# Fitting a nanobody to a DUF982 protein

The site on this DUF982 domain-containing protein from Oryzicola mucosus mixes nonpolar helical surface with charged side chains. A binder has to cover the greasy parts without stripping water from charges it cannot pair with.

Target sequence: MDATQFAVPVRINTKDGVIREIYSAEDALEVLFDWPRRQGPLYEKALETCLIATVGGETAERAQNAFRLFSRASGILAKDMMYPKDRRRNHTRHL

Starting nanobody: QVQLVESGGGLVQPGRSLRLSCAASGYDFSEEMYAWYRQAPGKQRELVASILPSGGTIYADSVKGRFTISRDNGKNTVYLQMNSLKPEDTAVYYCNVLGKDYWGQGTQVTVSS

Computed backbone of the complex, before any changes:
């Protein structure tokens, strides 16, 4: 896995209603560069961490986490498809 | 559309300073994100620094503490102050609007004794 590859893809809804899987900091930057409102603390953190990951100054894990938080706050994170299985709701309290 | 003109490159000795300028024209200067990239012969173009509309800045590890990116919205200009220059900083430096495929012709910086 190279330095910009996400360990787990971030799944997002595109403006066309299609799920897109974001596998790397470079893929995330494509979304961020096209984002119409280029402002706000989560946008800026996602942009910063993804940019720095492409030059080796930040881990892909931190970039993935920042982009996921941005995607969730922006309403584009795919809730039921974030991972290939139902792991994300399953573990904390219970059933 | 934004147009970019870089200037300020030259030949300098190690340890000296240069200030690069990027004059941008277009009606949305204050809302764009700007970056400096550099490319040495035989190497891939790499990010040096970027500046967000908020004033937030990002630097490659190799230049942190030596280079400073800034912007002057009144002059539609982005700057790169390069202090403590090293031979490995030798490259063509390009100004870019982040996320847009527009690159000027670049300005050569050569650091040599």
């Amino acid at each position: 896995m190279d330095a910009t590859q996400f360990a787990v893809p971030v799944r997002i809804n595109t403006k066309d209603g299609v799920i897109r899987e974001i596998y790397s900091a470079e893929d995330a930057l494509e979304v961020l560069f096209d984002w119409p409102r280029r402002q706000g603390p989560l946008y800026e953190k996602a942009l910063e961490t993804c940019l720095i990951a492409t030059v080796g100054g930040e881990t892909a894990e931190r970039a993935q986490n920042a982009f996921r938080l941005f995607s969730r706050a922006s309403g584009i994170l795919a809730k039921d498809m974030m991972y290939p299985k139902d792991r994300r709701r399953n573990h904390t309290r219970h059933l | 559309q934004v147009q970019l003109v870089e200037s300020g490159g030259g030949l300098v000795q190690p340890g000296r300073s240069l200030r690069l300028s990027c004059a941008a024209s277009g009606y949305d200067f204050s809302e764009e994100m700007y970056a400096w990239y550099r490319q040495a012969p035989g190497k891939q173009r790499e990010l040096v620094a970027s500046i967000l509309p908020s004033g937030g800045t990002i630097y490659a590890d190799s230049v942190k503490g030596r280079f400073t990116i800034s912007r002057d919205n009144g002059k539609n200009t982005v700057y790169l102050q390069m202090n403590s220059l090293k031979p490995e900083d030798t490259a063509v430096y390009y100004c870019n609007v982040l996320g847009k495929d527009y690159w000027g012709q670049g300005t050569q910086v050569t650091v040599s004794s």

Residues are numbered sequentially along each chain, not by an antibody scheme. All structures and binding outcomes here are predictions from modelled interfaces, not measurements.

At the start, the binder's CDR1 meets target R38 through E32 and M33. CDR2 lies along a helix bearing target E44, L47, E48 and I52, while CDR3 reaches target F33 and L51. Each design modifies the working design, the best so far, and is compared with it.

## Around the binding loops

The first design substitutes L to M at position 52 and G to L at position 99. The predicted interface is less stable. Binder L52 packs against target E44 and L47, while G99 only grazes target F33. The variant cannot be placed reliably, and either change could be responsible.

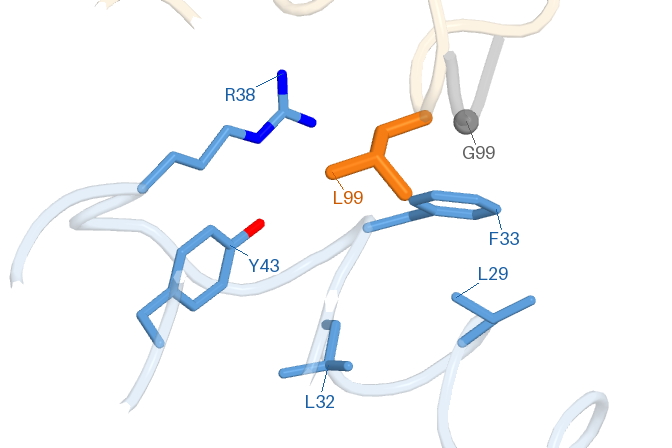
G to L at position 99, overlaid on the earlier pose near target F33, R38 and Y43, with the old residue gray, the new orange and the target blue. In every panel, a dashed line is a polar contact in that particular model; the text follows the consensus of the predictions, so the two can differ.

With D to N at position 28, predicted binding resembles that of the working design. Neither side chain makes a lasting target contact, so this CDR1 charge seems to matter little. D28 stays.

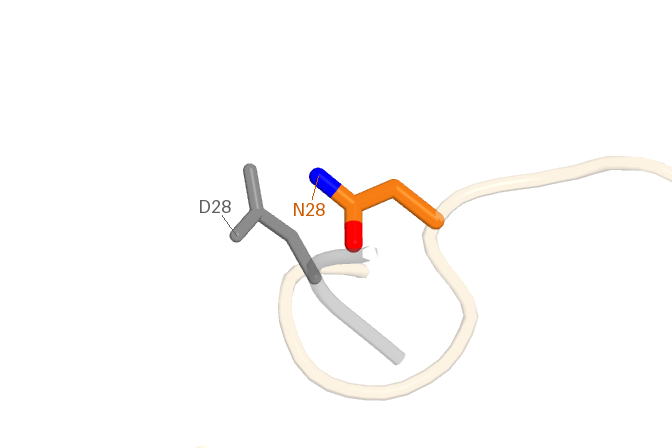
D to N at position 28, with no target residue close enough to draw.

S to D at position 54 is predicted to diminish affinity. Binder S54 hydrogen-bonds to target E44. The new geometry is uncertain, but a carboxylate would lose the hydroxyl donor and set one negative charge beside another.

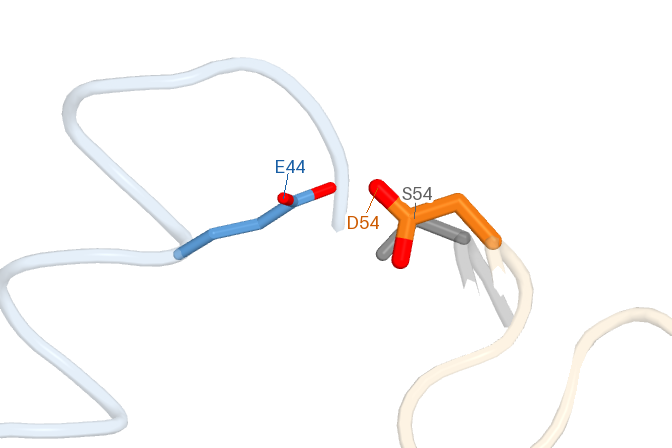
S to D at position 54, overlaid on the earlier pose beside target E44.

## The nonpolar contacts and their neighbours

After L to D at position 52 and L to F at position 98, the modelled interface is far less stable. Binder L98 normally rests on target F33 and L51. No dependable pose emerges: D52 may repel target E44, and F98 may be too bulky.

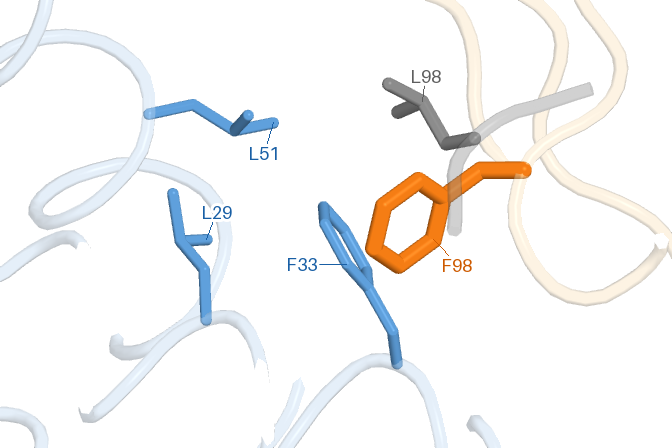
L to F at position 98, overlaid on the earlier pose near target L29, F33 and L51.

With L to Y at position 52 and L to S at position 98, predicted binding falls far behind. The same two contacts are at stake, and their fate is unresolved. Y may crowd the helix, while S offers little to cover target F33 and L51.

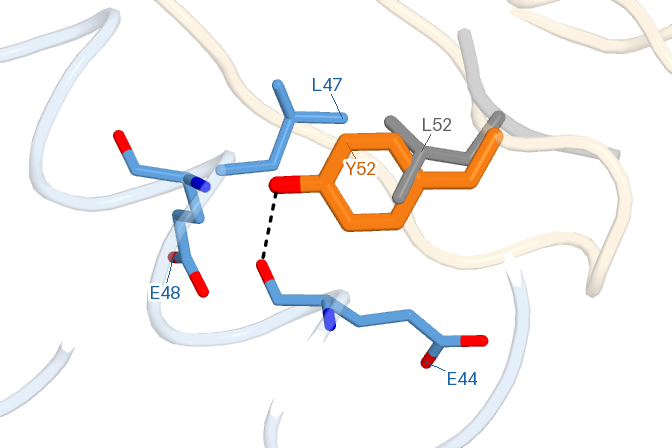
L to Y at position 52, with target E44, L47 and E48.

Pairing I to T at position 58 with G to L at position 99 lowers expected affinity. Binder I58 lies against target E48 and I52. T keeps the branched shape with less nonpolar surface, but the pose is uncertain and its effect is entangled with that of L99.

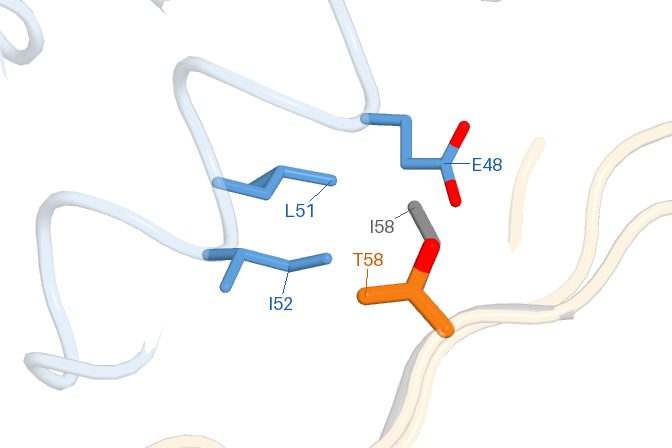
I to T at position 58, overlaid on the earlier pose near target E48, L51 and I52.

S to N at position 54 and G to N at position 99 leave the computed interface less stable. Although no clear arrangement results, the longer N54 may misplace the donor for target E44, and N99 adds bulk near target F33.

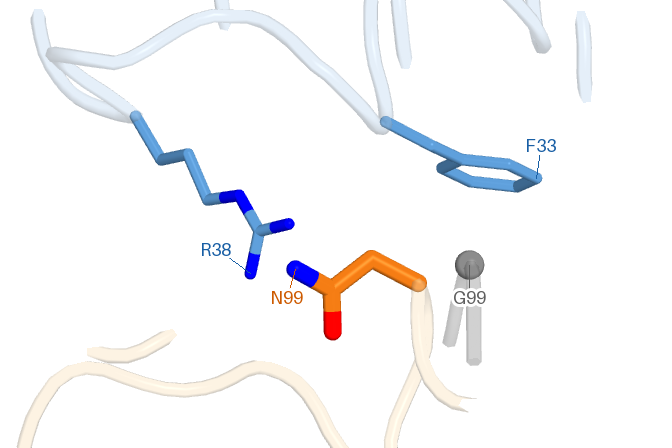
G to N at position 99, overlaid on the earlier pose near target F33 and R38.

With S to K at position 50 and I to V at position 58, predicted binding trails by a wide margin. Binder S50 just brushes target L51, so K could force a charge against nonpolar surface. V58 could also thin the packing on target I52. Neither idea can be checked without a trustworthy pose.

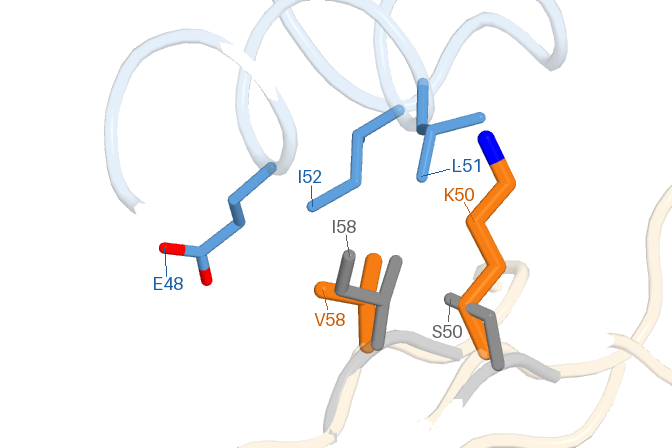
S to K at position 50 and I to V at position 58, overlaid on the earlier pose near target E48, L51 and I52.

## The surface around target R38 and F33

E to Y at position 32 is expected to reduce affinity. Binder E32 forms a salt bridge with target R38, which a neutral ring cannot reproduce. The variant's placement is unclear, but this lone substitution suggests that the charge pair matters.

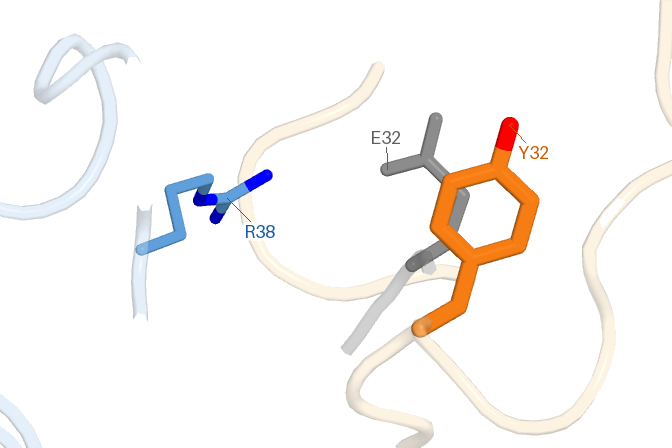
E to Y at position 32, beside target R38.

G to L at position 99, now alone, makes the predicted interface less stable, and no reliable pose replaces the light touch on target F33. G needs little room and allows unusual backbone angles, either of which CDR3 may depend on. This substitution could account for some of the loss in the earlier pairs containing it.

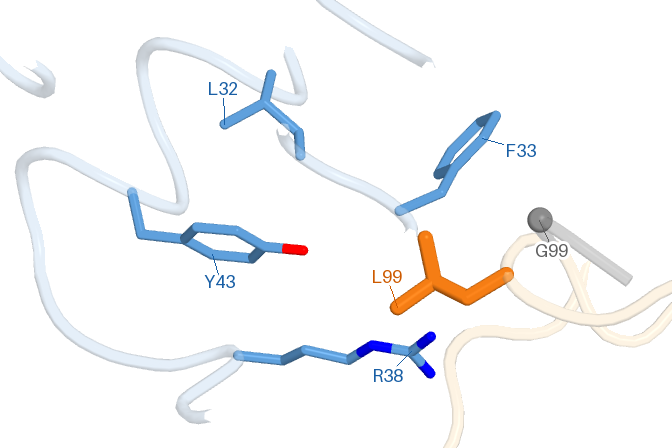
G to L at position 99, overlaid on the earlier pose near target L32, F33, R38 and Y43.

With S to I at position 54 and G to R at position 99, modelled binding trails the working design. The new contacts are unknown, but I54 cannot donate a side-chain hydrogen bond to target E44, and R99 would bring bulk and positive charge near target R38.

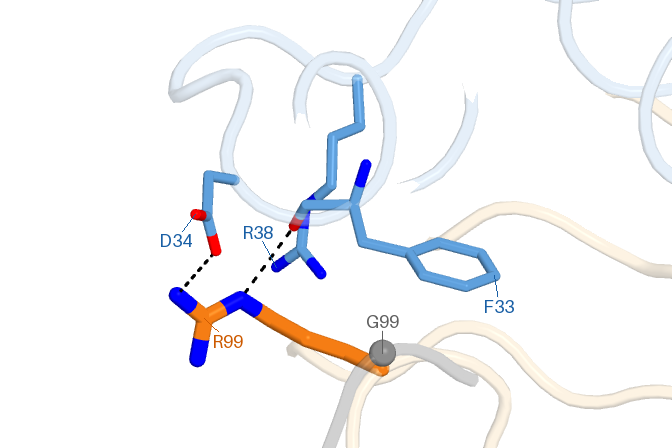
G to R at position 99, with target F33, D34 and R38.

## Across CDR2 and CDR3

S to M at position 50 and L to M at position 98 weaken predicted affinity. Both original residues meet target L51, and the variant finds no convincing placement. Since M is nonpolar too, the result suggests that shape matters here as well as greasiness.

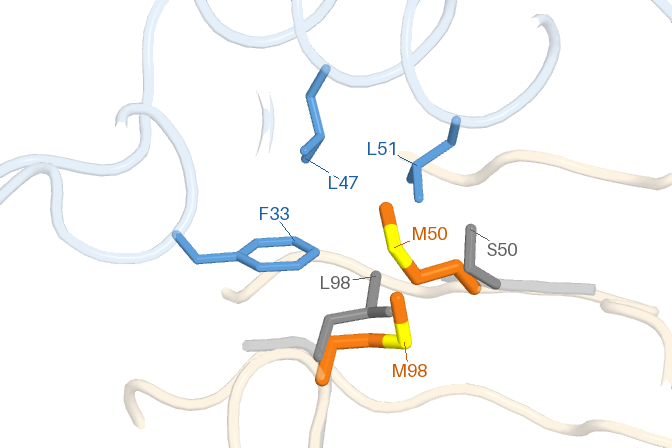
S to M at position 50 and L to M at position 98, with target F33, L47 and L51.

After L to G at position 52, the computed interface is less stable and its geometry uncertain. The side chain that covered target L47 and the stem of E44 is gone, and the loop may be floppier. This single change supports a packing role for binder L52.

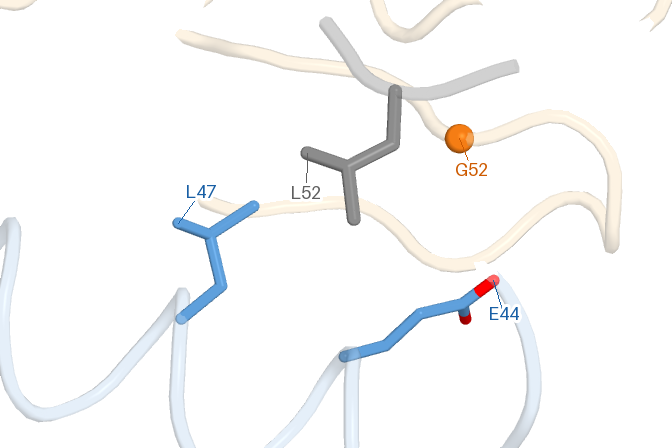
L to G at position 52, with target E44 and L47.

With P to I at position 53, predicted binding surpasses that of the working design. Binder P53 barely reaches target R38, whereas I53 packs against target Q39. The branched side chain probably adds contact surface, and removing the ring may let the backbone adjust. This variant becomes the working design.

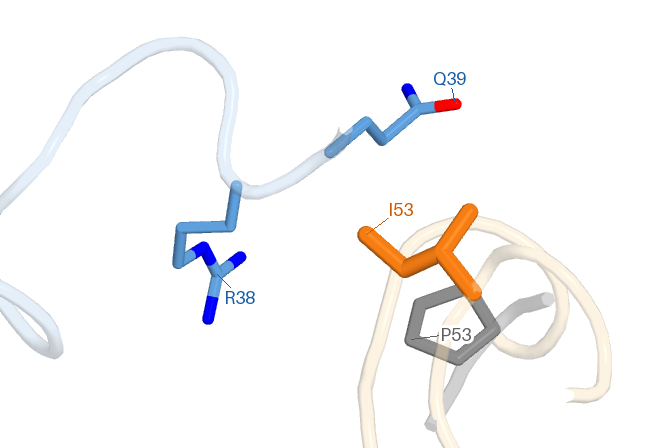
P to I at position 53, with target R38 and Q39.

G to L at position 99, made with I53 in place, sharply reduces predicted affinity. The slight contact with target F33 again gives way to an unresolved pose, so the CDR2 change does not appear to make room for L99.

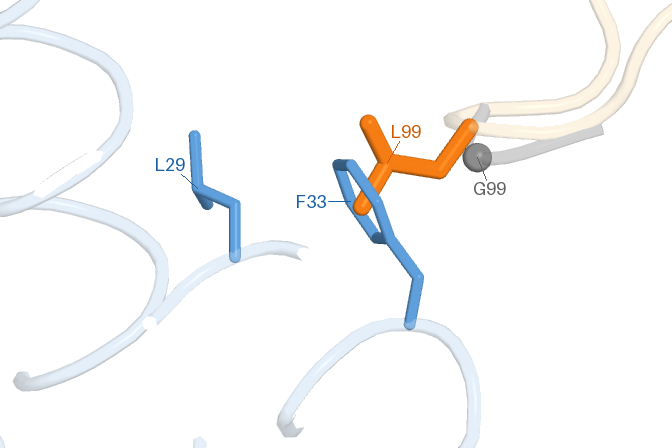
G to L at position 99 in the I53 design, overlaid on the earlier pose near target L29 and F33.

After I to K at position 58 and L to N at position 98, the modelled interface is much less stable. K58 might in principle pair with target E48, but no credible pose shows this. Both substitutions put polar groups where nonpolar ones covered target I52, F33 and L51, a likely cost.

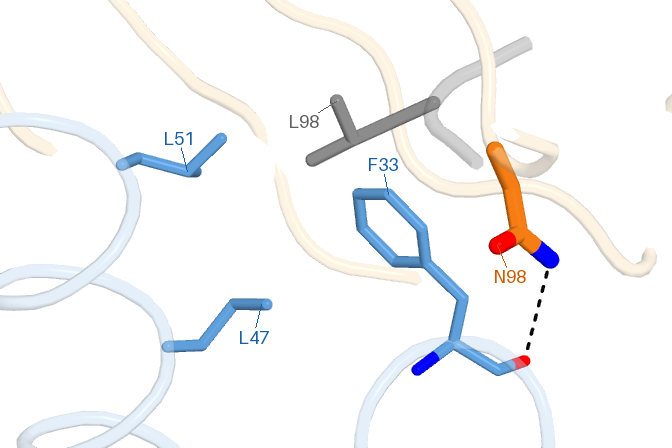
L to N at position 98, with target F33, L47 and L51.

With G to H at position 56 and Y to L at position 59, predicted binding exceeds that of the working design. Binder G56 has no steady contact, but H56 packs on target E44 and hydrogen-bonds to E48, as suits a flat ring that can donate to an acid. Position 59 only skims target I52 before and after. The contacts point to H56, though neither substitution is tested alone. Both are kept.

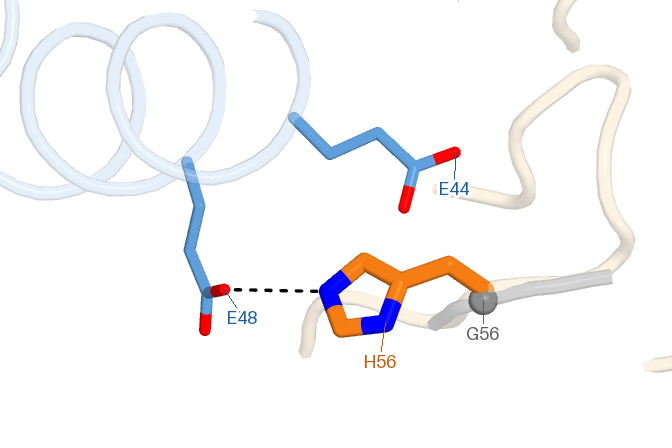
G to H at position 56, with target E44 and E48.

## The assembled interface

The best design carries I53, H56 and L59. It is predicted to bind far better than the start, with moderate confidence in the modelled interface.

Final sequence: QVQLVESGGGLVQPGRSLRLSCAASGYDFSEEMYAWYRQAPGKQRELVASILISGHTILADSVKGRFTISRDNGKNTVYLQMNSLKPEDTAVYYCNVLGKDYWGQGTQVTVSS

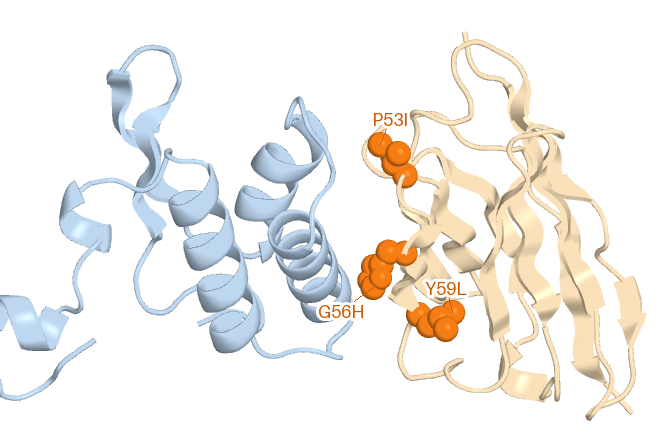
The final complex, with the target pale blue, the binder pale orange and the substituted side chains as orange spheres.

In this model, binder I53 packs on target R38 rather than Q39, and binder M33 rests on target L47 rather than R38. The backbone of binder E31 hydrogen-bonds to R38. Binder K100 also lies near R38, a possible repulsion that no design tests.

## What the target wants

The predictions favor aliphatic side chains over the helical surface: binder L52 on target E44 and L47, I58 on E48 and I52, and L98 on F33 and L51. The evidence for I58 and L98 comes only from paired substitutions. Target R38 suits an acid at binder position 32 and nonpolar packing from I53. Target E44 and E48 suit hydrogen-bond donors, supplied by binder S54 and H56.

The predictions argue against an acid at binder position 54, removal of the side chain at 52, and loss of the charge at 32. They favor keeping G99 and, less certainly, a small residue at 50. On this target, the predicted gains come from adding contacts at lightly engaged CDR2 positions while keeping the side chains that already carry the interface.